# Editing a minibinder against Heyndrickxia PilZ

The target is the pilus assembly protein PilZ from Heyndrickxia, or possibly one domain of it: MLNIGMNLTLESLESNNPDKYKCKIADIENNNLYIDYPISLTTNRTAFLVNDLHLNCIFSTEDNGTYLFRTKVIGKVKKNIPLIILHIPPVEEFKKIQRRQYVRVETAVDISLYLQNSKERFTTITEDISAGGCAVLLPKNIQMHPLETGDATIVLPMQNGDYQYINTPIKLIRNWEDAGKNIASIEFIDLDEKDTQSLFRFCFERQLELRKKGLLT

The starting design is a 71-residue helical minibinder: MTPQERLEEAAFRLFVISNRSYDREFGEQLYKSYEQVVDYAFDPVLSKNEALANRVEARVAAAEAVVAREQ

Predicted structure:
């Protein structure tokens, strides 16, 4: 299940807002996992993980399985390069987890975007939306930079007649053309719990409405 | 609240935890449960069944506790 060369995500267990790290498996021996020195996703610098630091380890397999296990730093070793040693628990302790692909609802929602690198501002509609992101129609003359970031204002018409407004940082995941339309997939960054709940309620309400009308496929 | 309204809110609770669960297989089971409870809520007989609403709410609370432990 674990293989040399796999990428891992590590999360600290000692914080309400855990630090996250990326690393790669350099070797596997007995019940020990040897990783290169991890890069902090917060600082983009090599992180020093102290002995006995407790971590979640998250990895994905080629069949889209995502797994989590708890571990700790048990030591350091020099081979060809400096390595950190993690304990591998019994495979029965690996927890299969869902990738972060919230349920998407095919619906048009008004959204305003500011693209920071391109310096473009525009309004458009979604092709779909979830609690984690959306696909939007790009106006013809908009070019997106690779790894584009920016800000979104999302206008959610709730079933009770209220409008919920969400302002959130975003990043570009990918863009493509489909049937003559330019489409961008974007991710919502650092949504607070209130905004996440608003998106859950909106997606649920819209799905329920479509089912009642027989329009959901 | 009517049994139907209770079933609709229970369906929302299932929708949320199906999206939040990090366990792929459990998340899929929760999503199927959400769809089933929606069907109950629109059934002309089952949507009025008080005992069904009670049982569904208890199951949802238990599932929420499991998902909370994942976090």
């Amino acid at each position: 299940m674990l293989n040399i060369g796999m990428n891992l995500t590590l999360e600290s267990l000692e914080s309400n807002n855990p630090d996250k790290y990326k690393c790669k498996i350099a070797d596997i021996e007995n019940n020990n996992l040897y990783i290169d020195y991890p890069i902090s996703l917060t600082t983009n610098r090599t992180a020093f993980l102290v002995n006995d630091l407790h971590l979640n380890c998250i990895f994905s397999t080629e069949d889209n399985g995502t797994y989590l296990f708890r571990t700790k730093v048990i030591g350091k070793v020099k081979k060809n390069i400096p390595l950190i040693i993690l304990h591998i628990p019994p495979v029965e302790e690996f927890k299969k987890i869902q990738r972060r692909q919230y349920v998407r609802v095919e619906t048009a929602v008004d959204i305003s975007l500011y693209l920071q690198n391109s310096k473009e501002r525009f309004t458009t509609i979604t092709e779909d939306i979830s609690a984690g992101g959306c696909a939007v129609l790009l106006p013809k003359n908009i070019q997106m930079h690779p790894l584009e970031t920016g800000d979104a204002t999302i206008v959610l018409p709730m079933q009770n007649g209220d409008y919920q407004y969400i302002n959130t940082p975003i990043k570009l995941i990918r863009n493509w053309e489909d049937a003559g339309k330019n489409i961008a997939s974007i991710e919502f960054i650092d949504l607070d719990e209130k905004d996440t709940q608003s998106l859950f309620r909106f997606c649920f309400e819209r799905q329920l409405e479509l089912r009642k009308k027989g329009l959901l496929t | 609240m009517t049994p139907q309204e209770r079933l609709e809110e229970a369906a929302f609770r299932l929708f949320v935890i199906s999206n939040r669960s990090y366990d792929r297989e459990f998340g899929e089971q929760l999503y199927k449960s959400y769809e089933q409870v929606v069907d109950y809520a629109f059934d002309p007989v089952l949507s009025k069944n008080e005992a069904l609403a009670n049982r569904v709410e208890a199951r949802v609370a238990a599932a929420e506790a499991v998902v909370a432990r994942e976090q």

The site combines a target helix, bearing F200, R201, F204, Q207 and L208, with a target loop running from I97 to V103. The binder meets it with helices 1 and 2. All structures and binding outcomes here are computed predictions, not measurements. Each mutant is made from and compared with the baseline, the best design so far.

## E8K and A62E

Binder E8 grazes target F204, while A62, in helix 3, has no lasting target contact. The pair is predicted to improve binding and becomes the baseline. K8 still only grazes F204, and binder E35 loses its salt bridge to target R211, so the contacts do not explain the gain.

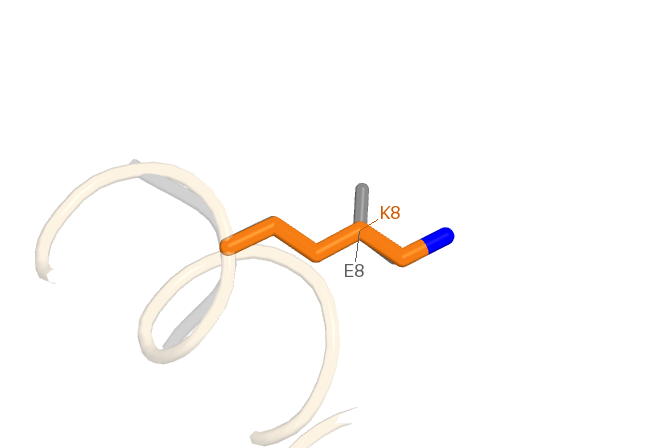
E8K, with the old side chain gray and the new one orange; target residues, blue in close-ups, are too distant to appear here. Throughout, dashed lines are the polar contacts of just the one model drawn; the text follows the consensus of the predictions, so the two can differ.

## N19L and Y34K

Binder N19 touches target Y102, V103 and F200 and hydrogen-bonds to the V103 backbone. Binder Y34 lies against target F204 and hydrogen-bonds to Q207. The calculation strongly disfavors this mutant and finds no reliable pose. Losing the backbone bond, the aromatic packing or both may be responsible.

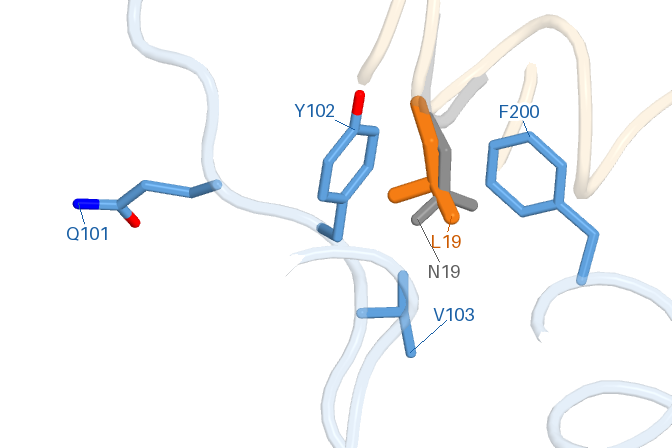
N19L overlaid on the baseline pose, with target Q101, Y102, V103 and F200.

## F12Q and F15I

In binder helix 1, F12 contacts target F200, R201 and F204, while F15 contacts target V103, F200, C203 and F204. These edits are predicted to impair binding severely. The binder cannot be placed with confidence, plausibly because both its rings are gone from a shared aromatic cluster.

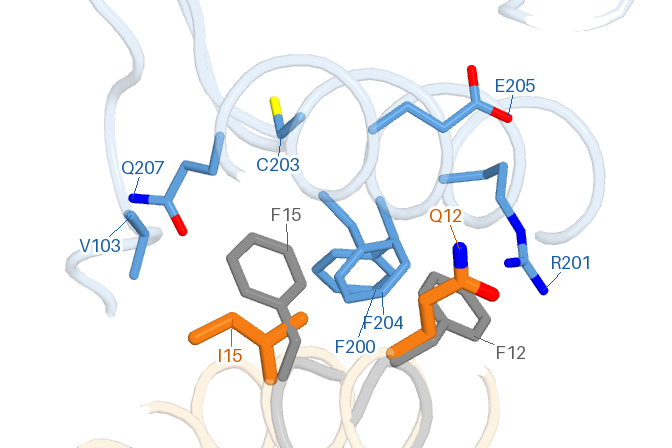
F12Q and F15I overlaid on the baseline pose, near target V103, F200, R201 and F204.

## F15I and Y31L

Binder F15 sits in the aromatic cluster, and Y31, in helix 2, touches target V103 and hydrogen-bonds to Q207. A large destabilization of the complex is predicted. I15 keeps only target V103 and F200, L31 has no stable partner, and binder N19 loses its backbone bond. The smaller side chains probably underfill the site.

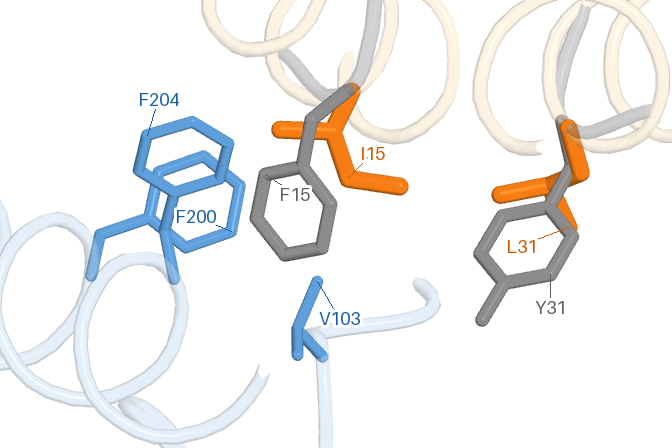
F15I and Y31L with target V103, F200 and F204, the old binder overlaid on the new pose.

## A63D

Binder A63, in helix 3, makes no persistent target contact. The calculation favors aspartate here, and it joins the baseline. D63 does not engage the target either, so any benefit is presumably indirect, perhaps through overall charge.

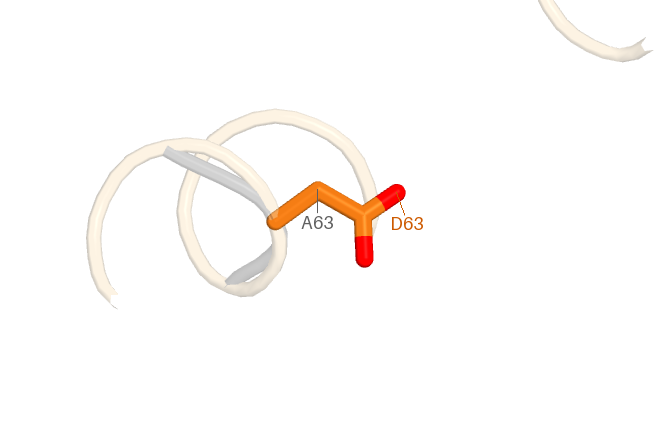
A63D, the old binder overlaid on the new pose, with no target residue in range.

## F12I

Binder F12 rests against target F200, R201 and F204. Isoleucine is predicted to impair binding greatly, leaving no dependable pose. Hydrophobicity alone seems insufficient, as a short, branched side chain lacks the ring's reach and flat face.

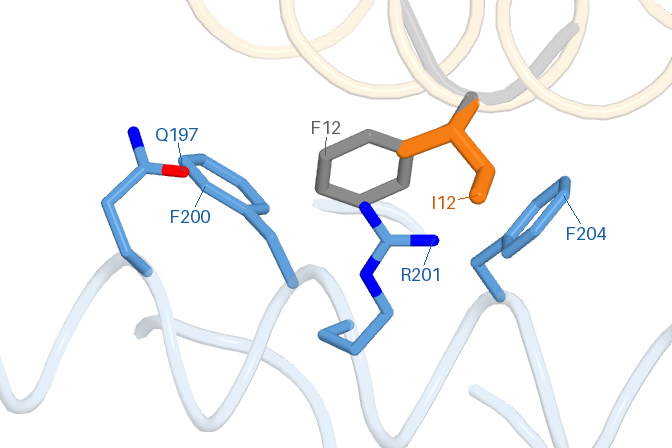
F12I overlaid on the baseline pose, with target Q197, F200, R201 and F204.

## F15Y and R24W

Binder F15 lies between the target's loop and helix, and binder R24, in helix 2, touches target Q98. This mutant is strongly disfavored by the calculation. Y15 keeps the helix contacts but loses target V103, while W24 still meets Q98. A hydroxyl may suit the nonpolar pocket poorly, though W24 could contribute.

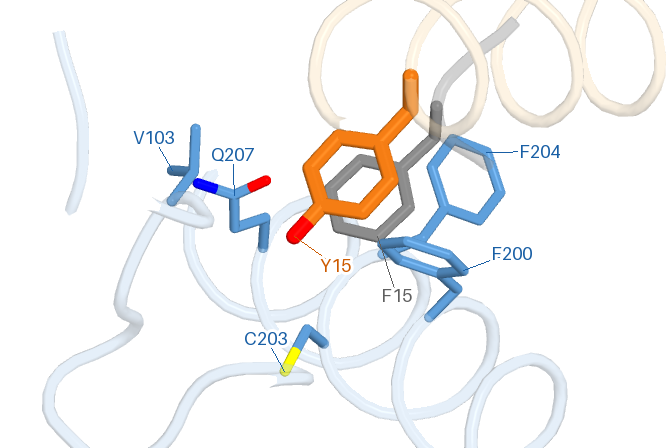
F15Y with target V103, F200, C203, F204 and Q207.

## R24E

This edit reverses the charge of binder R24, which leans on target Q98. Predicted binding is about the same, and the baseline stays. E24 only brushes target K96 and Q98, suggesting that the arginine's contact is dispensable.

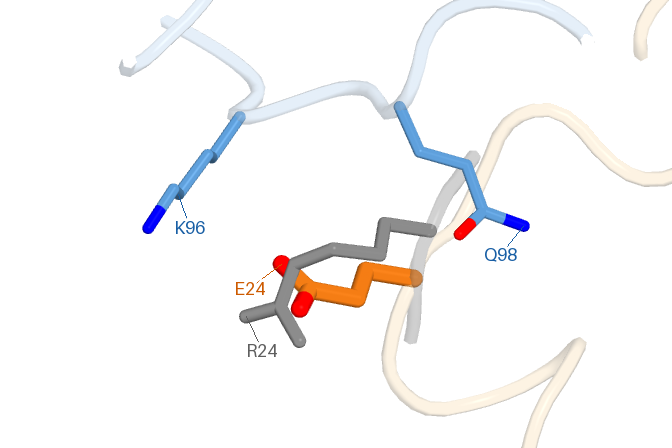
R24E with target K96 and Q98.

## R24H and Y31F

Binder R24 contacts target Q98, and binder Y31 contacts target V103 and Q207. The pair is predicted to destabilize the complex sharply, and no trustworthy pose emerges. Since position 24 tolerates glutamate, the likelier cause is losing the hydroxyl that bonds to Q207, although histidine is not tested alone.

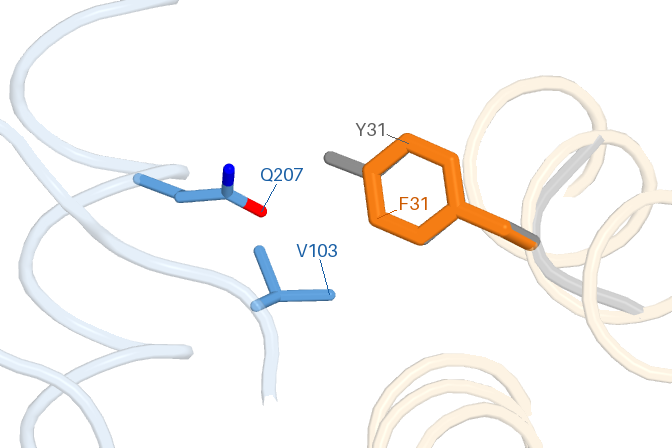
Y31F overlaid on the baseline pose, with target V103 and Q207.

## R20N and R24T

Binder R20 forms a salt bridge with target E193 and touches F200, but lies near the target's positive R100. Binder R24 meets target Q98. The calculation disfavors the pair. N20 merely skims target Y102 and F200, and T24 disengages. The lost salt bridge and packing probably outweigh any relief from repulsion.

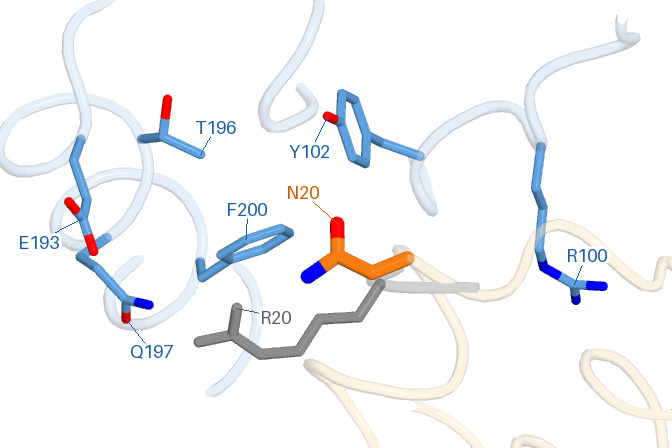
R20N with target residues including R100, Y102, E193 and F200.

## F12S and R20G

Binder F12 belongs to the aromatic cluster, and binder R20 pairs with target E193. Binding is predicted to be heavily impaired, with the pose uncertain. Serine offers little packing surface, while glycine removes the charge and may loosen helix 1.

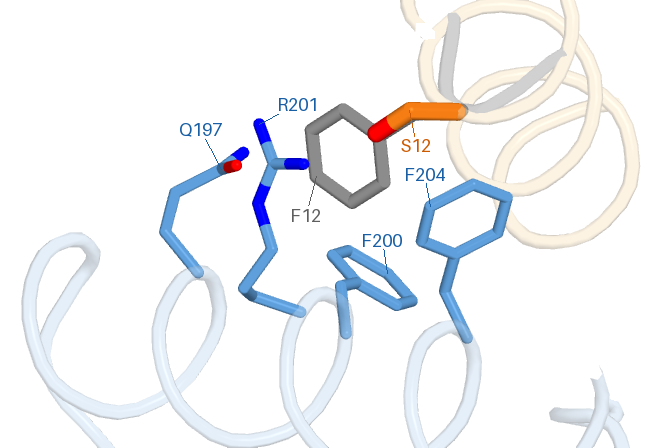
F12S overlaid on the baseline pose, with target Q197, F200, R201 and F204.

## F15W and N19V

Binder F15 and N19, a helical turn apart, both touch target V103 and F200. The mutant is predicted to destabilize the complex. W15 trades target F200 for Q207, binder Y31 loses its Q207 bond, and V19 no longer engages V103. The larger ring may crowd Y31, and valine may be too short.

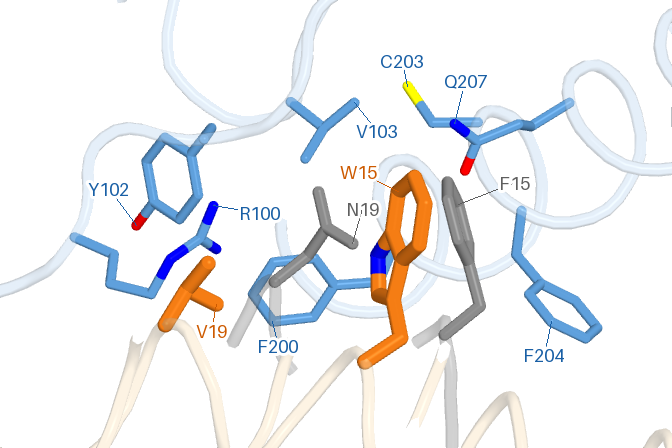
F15W and N19V with target residues including Y102, V103, F200, F204 and Q207.

## F12Y and Y31F

One edit adds a hydroxyl to binder F12, beside target F200, R201 and F204. The other removes the hydroxyl linking binder Y31 to target Q207. The calculation disfavors this by a wide margin and yields no credible pose. Y31F is shared with an earlier, similarly disfavored mutant, making it the likelier cause.

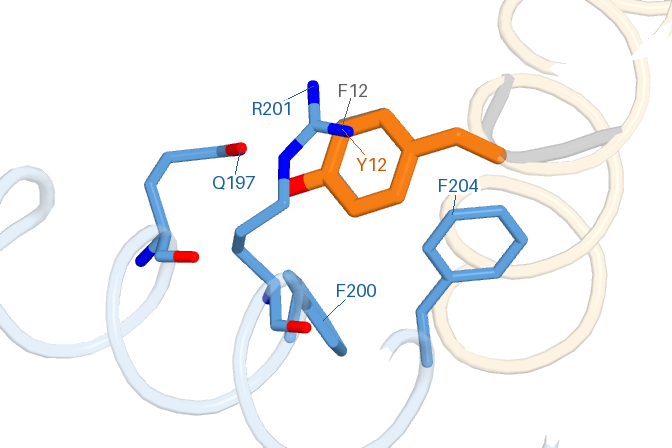
F12Y overlaid on the baseline pose, with target Q197, F200, R201 and F204.

## N19D

The amide of binder N19 hydrogen-bonds to the backbone of target V103. Aspartate is predicted to impair binding drastically. D19 retains a backbone bond but stops packing against V103. Binder R20 also leaves target F200, and binder D39 loses a salt bridge to target R211. Burying a charge among these largely nonpolar neighbors is probably costly.

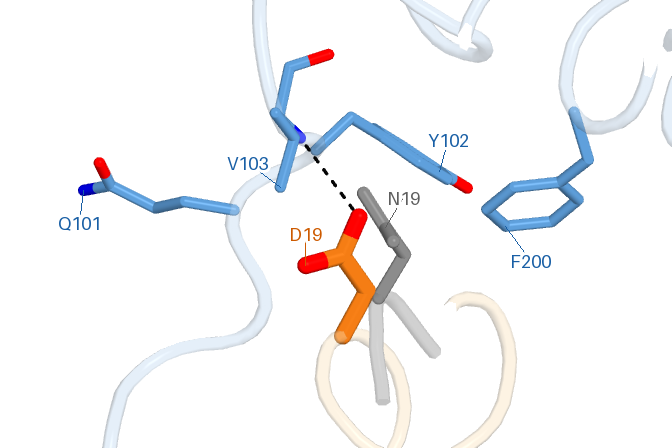
N19D with target Q101, Y102, V103 and F200.

## F12W and Y31H

Binder F12 contacts target F200, R201 and F204, while binder Y31 spans target V103 and Q207. The predicted complex is much less stable. W12 keeps the same partners, but H31 shifts to target R100, and the salt bridges from binder E9 and R20 to target R201 and E193 disappear. Extra bulk, the lost Q207 bond or both may displace the binder.

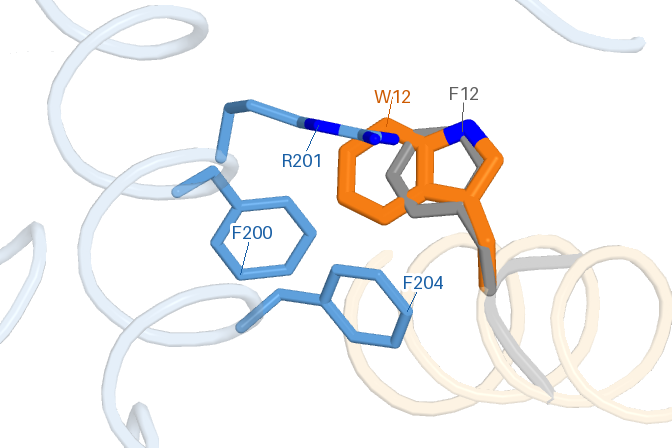
F12W with target F200, R201 and F204, the old binder overlaid on the new pose.

## V38E and F42T

In binder helix 2, V38 touches target L208 and R211, and F42 touches target K212. These edits are heavily disfavored by the calculation. E38 just skirts target F204 and L208, and T42 loses contact. Despite its positive charges, this patch appears to prefer nonpolar partners for its leucine and long aliphatic stems.

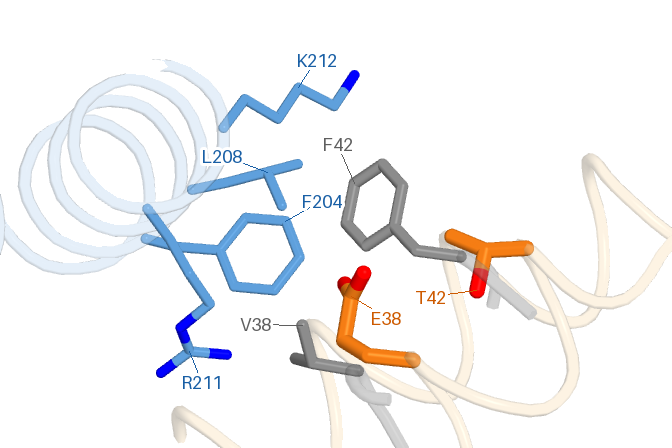
V38E and F42T with target F204, L208, R211 and K212.

## N19M and A41Y

Binder N19 sits among target Y102, V103 and F200, while A41, in helix 2, has no regular target partner. Together the edits are predicted to stabilize the complex, and both enter the baseline. M19 gives up the backbone bond but keeps the packing, Y41 grazes target L208, and binder K8 now hydrogen-bonds to target Q159 and rests on F204, though near the like-charged R201. Flexible, neutral methionine may fit this pocket well, but neither edit is isolated.

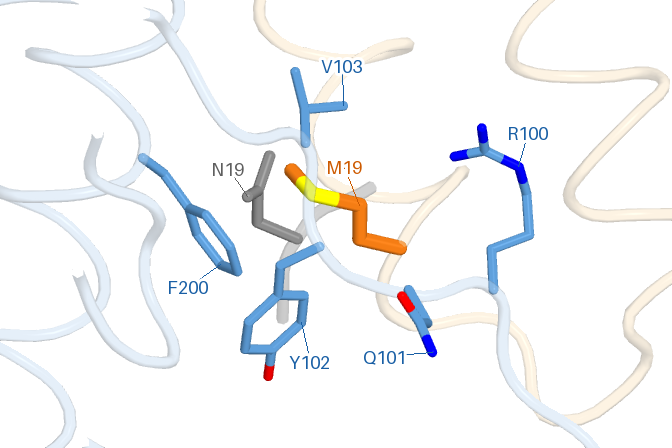
N19M with target R100, Q101, Y102, V103 and F200.

## F12Y

Binder F12, still against target F200, R201 and F204, becomes tyrosine without a second edit. Predicted binding is essentially unchanged, so the baseline keeps F12. Y12 preserves the packing and adds a hydrogen bond to target Q197. This tolerance further implicates Y31F in the earlier pairing, although the baseline has since changed.

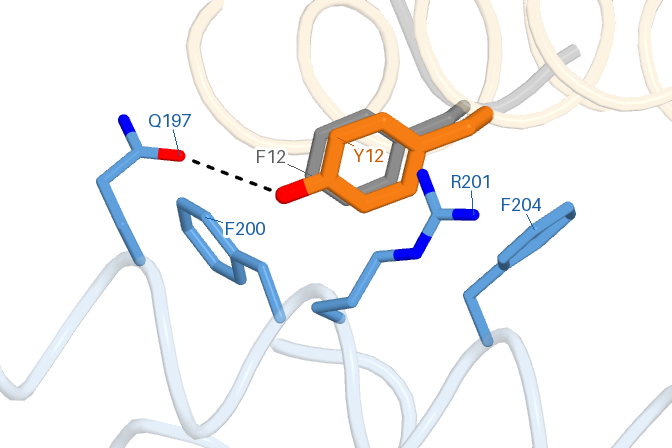
F12Y with target Q197, F200, R201 and F204.

## The resulting design and the target's preferences

The best design carries E8K, N19M, A41Y, A62E and A63D, and is predicted to bind far better than the start: MTPQERLKEAAFRLFVISMRSYDREFGEQLYKSYEQVVDYYFDPVLSKNEALANRVEARVAEDEAVVAREQ

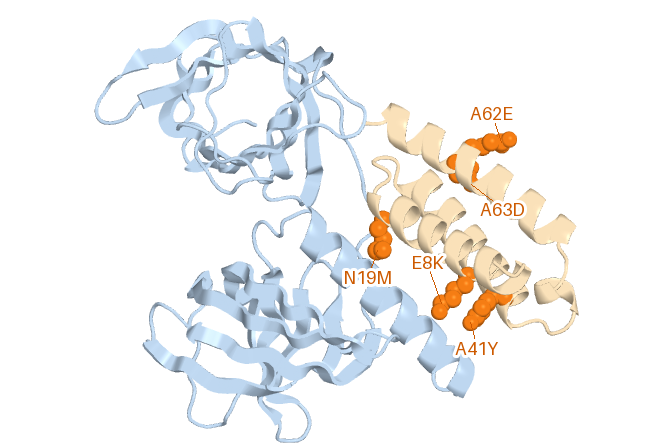
The final complex, with the target pale blue, the binder pale orange and side chains that differ from the start as orange spheres.

The predictions favor an aromatic core against target F200 and F204. Binder position 12 accepts phenylalanine or tyrosine, but not isoleucine. Phenylalanine at 15 and tyrosines at 31 and 34, the latter two hydrogen-bonding to target Q207, appear worth keeping, though their replacements all come in paired edits.

At binder position 19, the favored designs have a neutral side chain that reaches target Y102, V103 and F200, either asparagine or, alongside Y41, methionine. They also retain binder R20 opposite target E193, and nonpolar V38 and F42 along target L208, R211 and K212. Binder position 24 tolerates charge reversal, and D63 is favored without a direct contact.

The calculations argue against shrinking the core rings, removing the hydroxyl of binder Y31, placing a negative charge at position 19, or making positions 38 and 42 polar together.